The target is a TetR family transcriptional regulator from Actinomycetes, and the binder is a minibinder of 77 residues.

Target sequence: MRILDAALEIAATEGTRRVNHRSVASQAGVPLGSVTYYFPTADRLVVEMFRHLSTTRVVPMADLSEPMTRSQLVDRITSIVVGESRVSSFYQTLSYEMVVYGYSHPDVAALASEWHDRWRAALAVNMSPDSARTVVALIDGWLLQDGVEKVPLTVEVVRSQVEAVLVGLEGPAPDDKS

Starting binder: LREKVIKAWEEMNDPAFALIVEMRKTGISRKEFLKHADSPEEAKAFLLRKMEENGATEKQKYDLMLAHKVFIKSLQQ

Predicted starting complex, target first:
């Protein structure tokens, strides 16, 4: 939807605070009345922007949800944080803004919770549910911090730490060739 | 390539949106990009030059180059 894509672009580049009827109408190239008709308040506009984000912008969870070896799992998690499958910086910024907005907006909290449920379910194919919960928290922490850093994370650091965490949570890899 | 870029931006799929956001963060306009979109190689060279001119951080360069790579791959399906 053009109005909500315009809202996402403003939020991703200028912050969620800059999302209002006038800025979105200008960005989308539509009359102000069109925006106020569909989204009577700025709060409603922001809520629906986050719903649009959560339903139309897909994080590559398919890479995590197939059975794989420990080494493949480490590679896949690493690549989501820093490699070629890396979550784009606009997803990082908007996803964590959505979480924070959810602290005071139950509808948005539900969207954020469903998003994390999907991550945990994908990871749980290759680890215990408790381990999946920990790994999602690890990914969240890295992506949250990376969104404000000036130097990117390195593959070497992320890979070594993911491996160390999985050894601690799940024990040594079942394959005795490491 | 220019024609595929215009179509992708009209559709605003994830790779197209990501590229637009990363370009905007580094001060690069869609119009400027299109002028150099005869080939993926020309577009990439243009982005690298503009990022240097605009003083982009190392992180911004990484993000834009990744967004460009993903976008170009999405056009070659």
């Amino acid at each position: 939807m053009r109005i909500l894509d315009a809202a996402l672009e403003i939020a991703a580049t200028e912050g969620t605070r800059r999302v209002n009827h006038r800025s979105v109408a200008s960005q989308a190239g539509v009359p102000l009345g069109s925006v106020t008709y569909y989204f009577p308040t700025a709060d409603r506009l922001v809520v629906e922007m986050f719903r649009h984000l959560s339903t139309t912008r897909v994080v590559p969870m398919a890479d995590l949800s197939e059975p794989m070896t420990r080494s493949q799992l480490v590679d896949r998690i690493t690549s989501i944080v820093v490699g070629e499958s890396r979550v784009s910086s606009f997803y990082q910024t908007l996803s964590y803004e959505m979480v924070v907005y959810g602290y005071s907006h139950p509808d948005v909290a539900a969207l954020a919770s469903e998003w994390h449920d999907r991550w945990r379910a994908a990871l749980a194919v290759n680890m215990s549910p408790d381990s999946a919960r920990t790994v999602v928290a690890l990914i969240d922490g890295w992506l949250l911090q990376d969104g404000v850093e000036k130097v990117p994370l390195t593959v070497e650091v992320v890979r070594s730490q993911v491996e160390a965490v999985l050894v601690g949570l799940e024990g040594p890899a079942p394959d005795d060739k490491s | 390539l220019r024609e595929k870029v215009i179509k992708a931006w009209e559709e605003m799929n994830d790779p197209a949106f990501a590229l637009i956001v990363e370009m905007r963060k580094t001060g690069i306009s869609r119009k400027e990009f299109l002028k150099h979109a005869d080939s993926p190689e020309e577009a990439k060279a243009f982005l690298l030059r503009k990022m240097e001119e605009n003083g982009a951080t190392e992180k911004q360069k990484y993000d834009l180059m990744l967004a460009h790579k993903v976008f170009i791959k999405s056009l070659q399906q």

The structures and binding effects described here are all computed predictions; none has been measured.

### Arg24Leu and Glu58Trp

The starting design serves as the first current lead. In its helix 2, Arg24 forms salt bridges with Glu9 and Glu14 of the target, lies against Thr13 and hydrogen-bonds to Gln27. Glu58, in helix 5, makes only slight contact with Lys150, Val151 and Pro152. This design replaces both. Predicted affinity for the target after Arg24Leu and Glu58Trp is greatly reduced, so the current lead stands. The model gives no reliable placement for either new side chain. Leucine carries no charge to answer the two glutamates, which may account for part of the loss, although Trp58 is not tested separately.

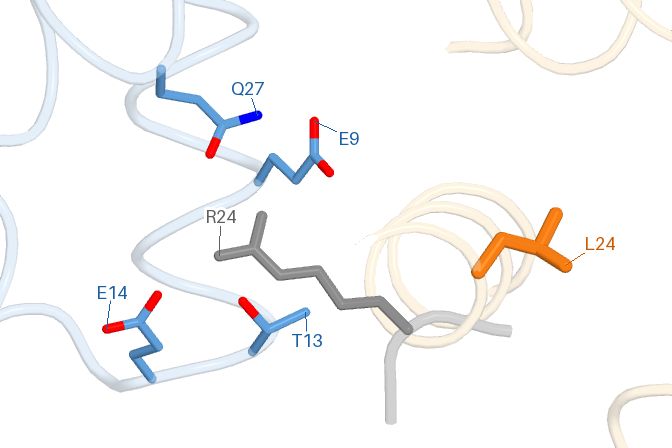
Arg24Leu laid onto the earlier design's pose, with target residues Glu9, Thr13, Glu14 and Gln27; the old side chain is gray, the new one orange and the target blue. Dashes in these pictures mark polar contacts in a single prediction; the text counts only contacts that most of the models share.

### Glu22Arg, Lys25Tyr, Lys59Met and Leu66Met

Glu22 and Lys25, both in the binder's helix 2, hydrogen-bond to target Ser89. In helix 5, Lys59 forms a salt bridge with Asp146, shares a backbone hydrogen bond with Lys150 and lies along Glu149, Val151 and Pro152, though its charge also sits near that of Arg86. Leu66 rests on Arg86. Binding after these four substitutions is computed to be weaker than that of the current lead, which is retained. The new contacts cannot be read with confidence. Methionine is uncharged and cannot replace the salt bridge to Asp146, a possible contribution that the other three changes obscure.

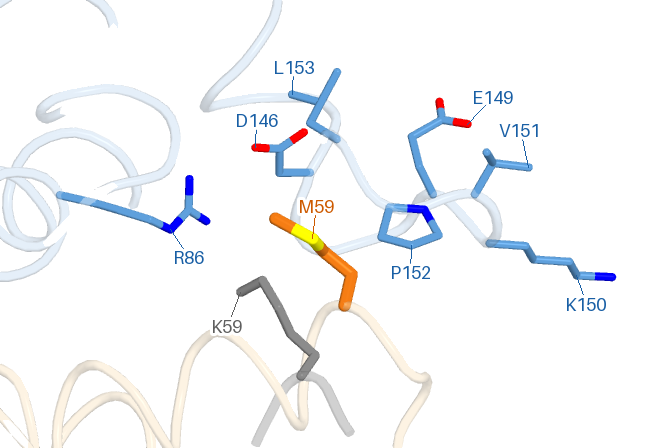
Lys59Met, with target residues Arg86, Asp146, Glu149, Lys150, Val151, Pro152 and Leu153.

### Asp14Glu, Lys25Tyr, Glu58Met and Lys69Thr

Asp14, in helix 2, forms a salt bridge with target Arg57 and hydrogen bonds to Tyr91 and the backbone of Val58. Lys25 hydrogen-bonds to Ser89, Glu58 lightly meets the Lys150 to Pro152 loop, and Lys69, in helix 5, pairs with Glu84. Bearing the four substitutions, the binder is expected to bind the target far less strongly than the current lead, which is unchanged. No dependable contacts emerge for the new residues. Threonine cannot keep the charge pair with Glu84, which may matter here, but the design does not isolate it.

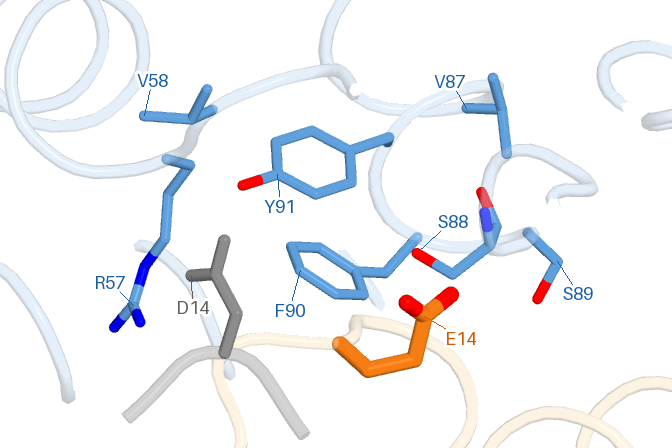
Asp14Glu laid onto the earlier design's pose, with target residues Arg57, Val58, Val87, Ser88, Ser89, Phe90 and Tyr91.

### Glu22Arg, Lys25Asp, Glu58Tyr and Tyr62Met

Two of these substitutions reverse the charge of the helix 2 residues that hydrogen-bond to target Ser89. The others fall in helix 5: Glu58, with its slight contacts to the Lys150 to Pro152 loop, and Tyr62, which hydrogen-bonds to the backbone of Val82 and lies against Arg86 and Pro152. The four-substitution variant is predicted to bind the target worse than the current lead, which is kept. Its interface is too uncertain to interpret, and the earlier contacts do not show which change is responsible.

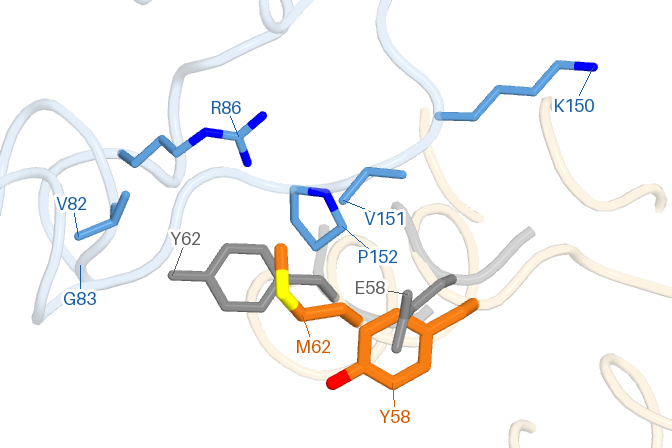
Tyr62Met and Glu58Tyr, with target residues Val82, Gly83, Arg86, Lys150, Val151 and Pro152.

### Arg24Lys and Ala67Val

Arg24 again bridges Glu9 and Glu14, touches Thr13 and hydrogen-bonds to Gln27, whereas Ala67, in helix 5, has no steady contact with the target. It is Arg24Lys with Ala67Val that is being evaluated, and the resulting binder is, by prediction, about as tight as the current lead. The lead therefore keeps Arg24 and Ala67. Lys24 retains the salt bridge to Glu9 and the contact with Thr13, but not the links to Glu14 and Gln27. Val67 now meets Val87, while Leu66 gains Gly83 and Val87, and Val70 gains Glu84. Val21 loses Phe90, and Glu22 and Lys25 lose Ser89. Nonpolar gains in helix 5 may offset the losses in helix 2.

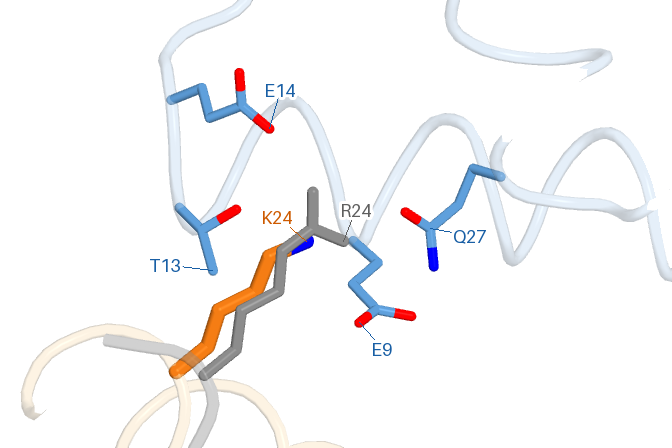
Arg24Lys, with target residues Glu9, Thr13, Glu14 and Gln27.

### Phe17Ile, Arg24Tyr, Tyr62Met and Asp63Glu

Phe17, in helix 2, is packed among target residues Leu8, Glu9, Arg57 and Phe90. Arg24 holds the Glu9 and Glu14 salt bridges, with Thr13 and Gln27 alongside. Tyr62 contacts Val82, Arg86 and Pro152, and Asp63 forms a salt bridge with Arg86. Relative to the current lead, this combination seems, in the prediction, to disfavor complex formation strongly, and the lead is not replaced. The new contacts remain unresolved. Isoleucine is smaller than phenylalanine and not aromatic, so poorer cover of Phe90 is one plausible cause among several.

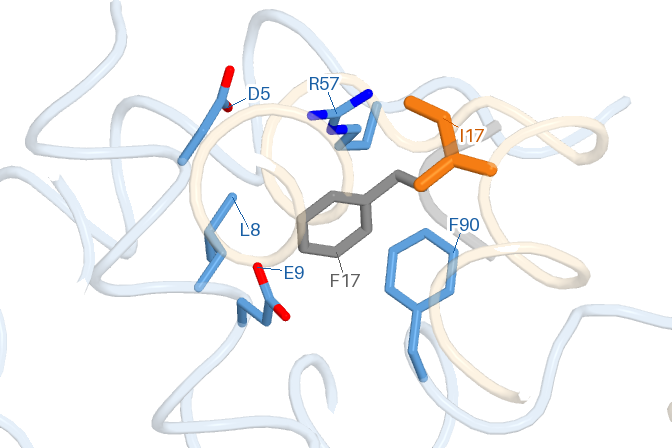
Phe17Ile laid onto the earlier design's pose, with target residues Asp5, Leu8, Glu9, Arg57 and Phe90.

### Asp63Phe and Ala67Ile

Both positions lie in helix 5. Asp63 forms a salt bridge with target Arg86, and Ala67 makes no steady contact. Predicted affinity for the target after Asp63Phe and Ala67Ile is improved, and both substitutions pass into the new current lead. Phe63 rests on Arg86, and Ile67 meets Val87. Elsewhere, Phe17 gains Ala12 and Tyr91 but loses Arg57, Ile20 gains Glu9, Asp14 gives up its salt bridge with Arg57, and Glu22 its hydrogen bond to Ser89. The larger nonpolar surface may outweigh the lost polar contacts; the two substitutions are not separated.

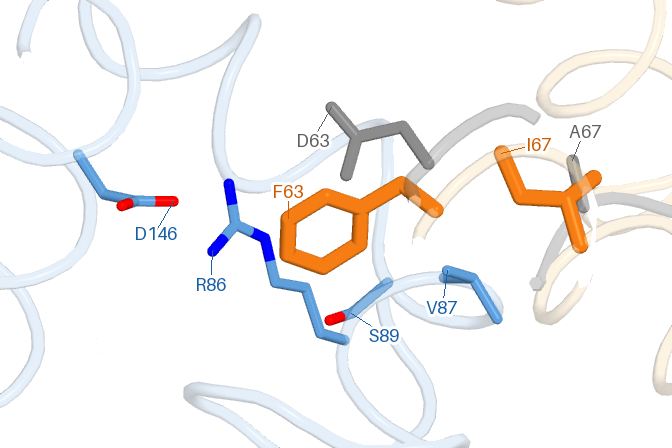
Asp63Phe and Ala67Ile, with target residues Arg86, Val87, Ser89 and Asp146.

### Ala18Glu and Glu22Asp

Ala18, in helix 2, sits against target Phe90. Glu22, one turn further along, has no steady partner in this lead. Binding after Ala18Glu and Glu22Asp is computed to be much weaker, and the current lead is carried on unaltered. No trustworthy arrangement of the variant is available. A likely difficulty is that Glu18 brings a larger, charged side chain to a spot beside an aromatic ring.

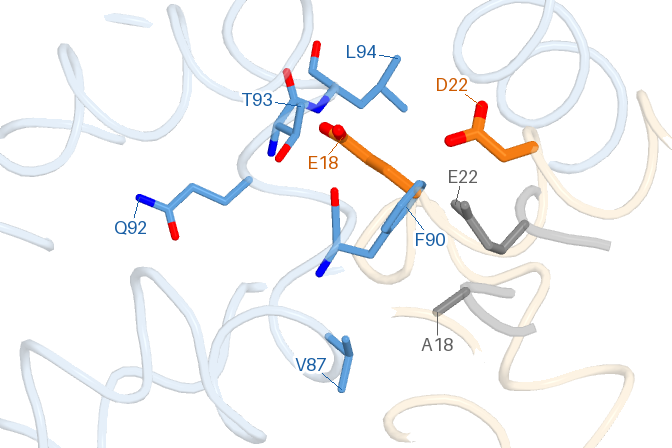
Ala18Glu and Glu22Asp laid onto the earlier design's pose, with target residues Val87, Phe90, Gln92, Thr93 and Leu94.

### Glu11Asp and Val21Ala

Glu11, in helix 1, only grazes target Arg57. Val21, in helix 2, fills space against Ala12, Thr13 and Phe90. Bearing the Glu11Asp and Val21Ala substitutions, the binder is expected to bind the target far less strongly than the current lead, which remains in place. The predicted contacts are not firm enough to describe. Alanine offers less nonpolar surface than valine, so a thinner contact with Ala12 and Phe90 is a reasonable suspicion, though not an isolated effect.

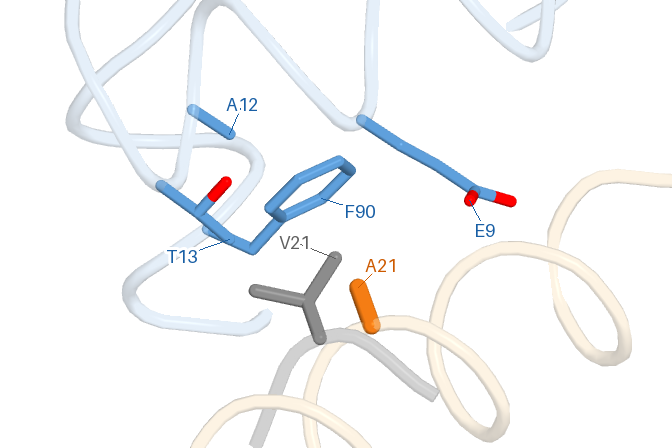
Val21Ala, with target residues Glu9, Ala12, Thr13 and Phe90.

### Ala18Gly and Leu66Ile

Ala18 is once more the residue against Phe90, and Leu66, in helix 5, lies over Gly83, Glu84 and Val87 of the target. The Ala18Gly and Leu66Ile variant is predicted to bind the target much worse than the current lead, which is retained. The model does not settle on an interface. Glycine lacks a side chain to cover Phe90, which may contribute; whether the change of shape at position 66 also matters is left open.

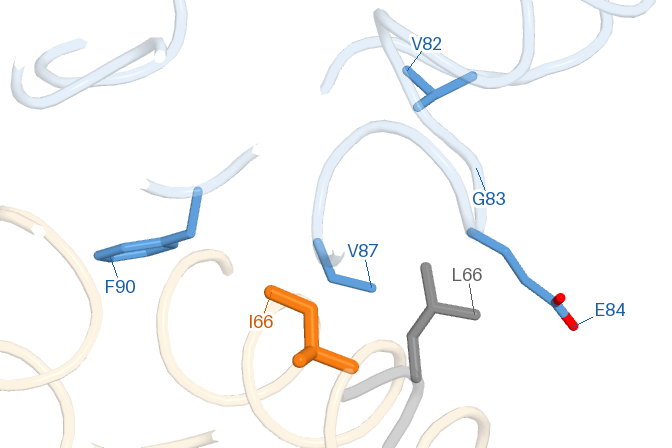
Leu66Ile laid onto the earlier design's pose, with target residues Val82, Gly83, Glu84, Val87 and Phe90.

### Ala18Leu and Glu22Asp

Here Ala18, beside Phe90, becomes a larger nonpolar residue, and Glu22, still without a steady target contact, is shortened. It is Ala18Leu with Glu22Asp that is being evaluated, and the resulting binder is, by prediction, far looser than the current lead, which is not displaced. The position of Leu18 against the target is unclear. Since leucine is nonpolar, charge cannot explain this result; its bulk may be too great for the site. Glu22Asp also accompanied Ala18Glu, however, and could share the blame in both designs.

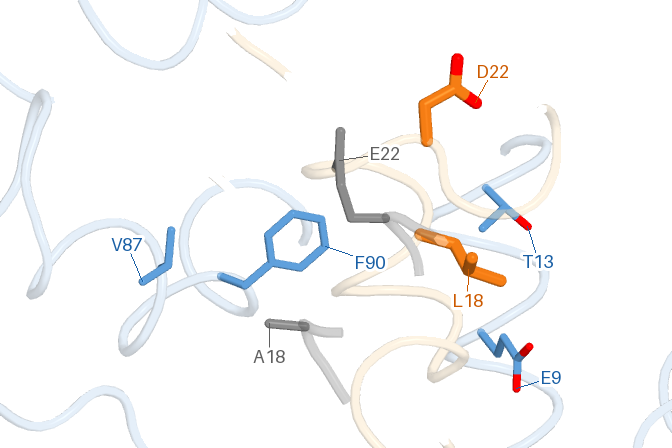
Ala18Leu and Glu22Asp laid onto the earlier design's pose, with target residues Glu9, Thr13, Val87 and Phe90.

### Met12Leu and Asp14Glu

Met12, in the loop before helix 2, makes a backbone hydrogen bond to target Arg57. Asp14, at the start of that helix, now touches only Tyr91. Relative to the current lead, Met12Leu with Asp14Glu seems, in the prediction, to favor complex formation, and both substitutions enter the new lead. Leu12 keeps the backbone hydrogen bond to Arg57, adds one to Tyr91 and lies against Asp5. Glu14 reaches Val59 and Ser88 as well as Tyr91. Phe63 gains Phe90, while Lys25 loses Thr13. The longer Glu14 side chain may explain its wider contact, but the gain belongs to the pair.

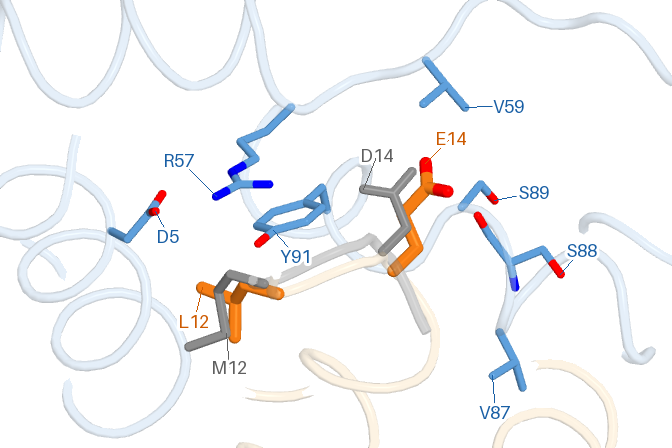
Asp14Glu and Met12Leu, with target residues Asp5, Arg57, Val59, Val87, Ser88, Ser89 and Tyr91.

### Ile20Lys, Glu22Trp, Leu66Val and Val70Lys

In helix 2, Ile20 lies against target Glu9, and Glu22 lightly meets Phe90. In helix 5, Leu66 covers Gly83, Glu84 and Val87, and Val70 touches Glu84 and Val87. Predicted affinity for the target after these four substitutions is greatly reduced, and none is carried forward. Their contacts cannot be assigned. Lysines near Glu9 and Glu84 might look favorable on charge alone, so the loss of nonpolar surface, notably beside Val87, may be the greater effect.

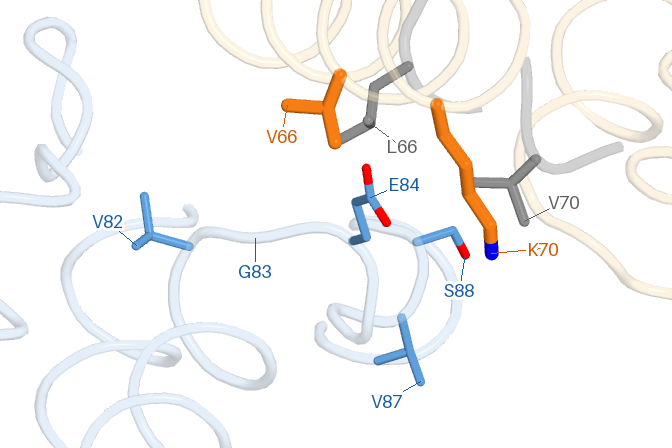
Leu66Val and Val70Lys, with target residues Val82, Gly83, Glu84, Val87 and Ser88.

### Glu14Asp and Arg24Tyr

Glu14 contacts target residues Val59, Ser88 and Tyr91; its replacement restores the original aspartate. Arg24 still bridges Glu9 and Glu14 of the target, beside Thr13 and Gln27. Binding after Glu14Asp and Arg24Tyr is computed to be much weaker than that of the current lead, which is kept. The variant's interface is not reliably defined. Tyrosine has no positive charge for the two target glutamates, a probable weakness, whereas aspartate at position 14 was present in earlier leads.

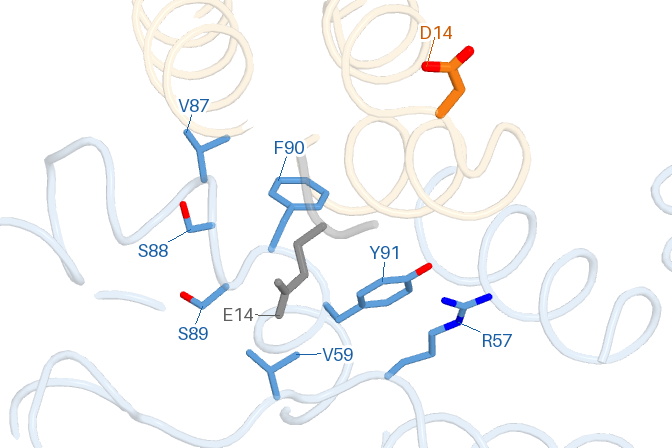
Glu14Asp laid onto the earlier design's pose, with target residues Arg57, Val59, Val87, Ser88, Ser89, Phe90 and Tyr91.

### Glu11Gly, Glu14Asp, Ala45Lys and Tyr62Ala

Glu11 makes a backbone hydrogen bond to target Arg57, and Glu14 lies against Val59, Ser88 and Tyr91. Ala45, in helix 4, has no steady target contact, and Tyr62 now has only a faint one with Val82. Bearing the four substitutions, the binder is expected to bind the target more strongly, and all four join the new current lead. Gly11 preserves the backbone hydrogen bond. Asp14 contacts Ser88, Ser89 and Tyr91, and its side chain hydrogen-bonds to the backbone of Phe90 and Tyr91. Lys45 and Ala62 make no steady contact. The new hydrogen bonds of Asp14 are the clearest candidate for the gain, but the other changes cannot be excluded.

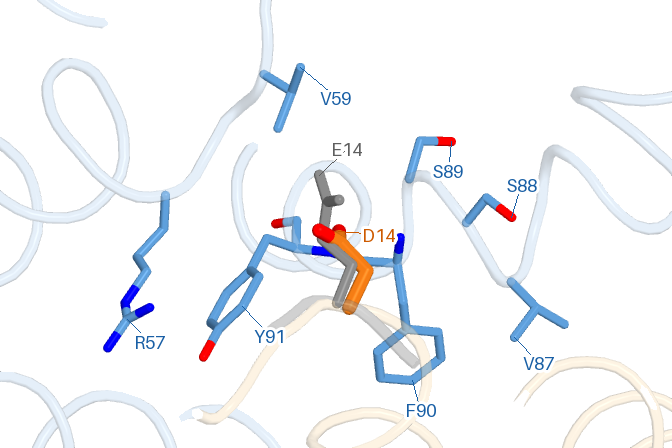
Glu14Asp, with target residues Arg57, Val59, Val87, Ser88, Ser89, Phe90 and Tyr91.

### Asn13Leu, Phe17Ile, Arg24Glu and Arg30Lys

Asn13, in the loop, brushes Tyr91. Phe17 is surrounded by target residues Leu8, Glu9, Ala12, Phe90, Tyr91 and Leu94. Arg24 bridges Glu9 and Glu14, and Arg30, in helix 3, also pairs with Glu9. The four-substitution variant is predicted to bind the target much worse than the current lead, which stands. The new contacts are undetermined. Glu24 would place a negative charge near two others, so repulsion is a likely, though unisolated, part of the loss.

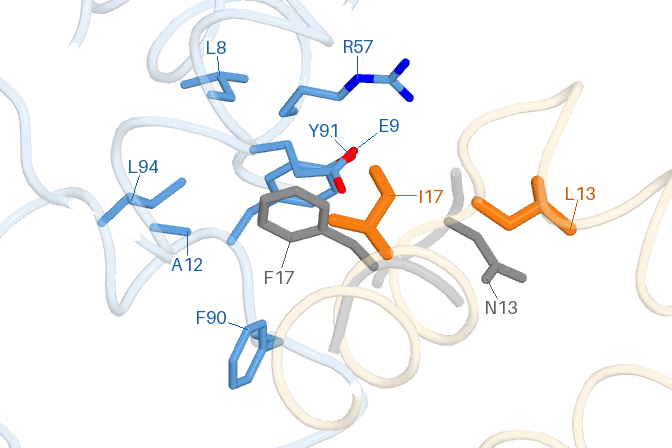
Phe17Ile and Asn13Leu laid onto the earlier design's pose, with target residues Leu8, Glu9, Ala12, Arg57, Phe90, Tyr91 and Leu94.

### The final design and what the target wants

The best design overall is the one introduced with Glu11Gly, Glu14Asp, Ala45Lys and Tyr62Ala. Compared with the start, it also carries Met12Leu, Asp63Phe and Ala67Ile, while position 14 is aspartate again. It is predicted to bind far more strongly than the starting design.

Final binder: LREKVIKAWEGLNDPAFALIVEMRKTGISRKEFLKHADSPEEAKKFLLRKMEENGATEKQKAFLMLIHKVFIKSLQQ

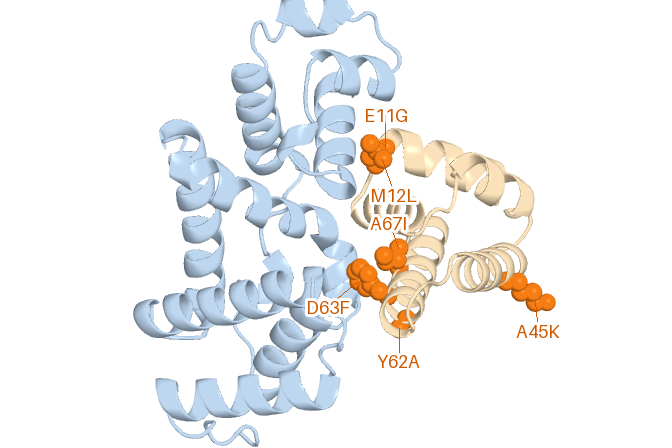
The whole final complex, with the target pale blue, the binder pale orange and the side chains that differ from the start shown as orange spheres.

The predictions favor a binder with a nonpolar center and positive charges around it. In helix 2, Phe17, Ala18 and Val21 gather around target Phe90. Every design that alters one of them scores poorly, always with other changes present. Position 18 appears to need a small side chain, since glutamate, glycine and leucine all accompany large predicted losses. In helix 5, Phe63, Leu66, Ile67 and Val70 cover Arg86 and Val87, and the gain with Phe63 and Ile67 supports nonpolar residues there.

The acidic patch of Glu9 and Glu14 calls for a positive charge at position 24. Lysine roughly maintains predicted binding alongside Ala67Val, whereas leucine, tyrosine and glutamate appear only in much weaker designs. Arg30 also serves Glu9, Lys59 serves Asp146, and Lys69 and Lys73 serve Glu84; keeping these charges is prudent, though none is tested alone. Position 14 suits an acidic residue, with aspartate or glutamate present in successive leads.

What the predictions advise against is neutral or negative side chains facing the target's glutamates, and bulk, charge or missing side chains beside Phe90. Positions 11, 45 and 62 seem more permissive, since their side chains contribute little in the final interface.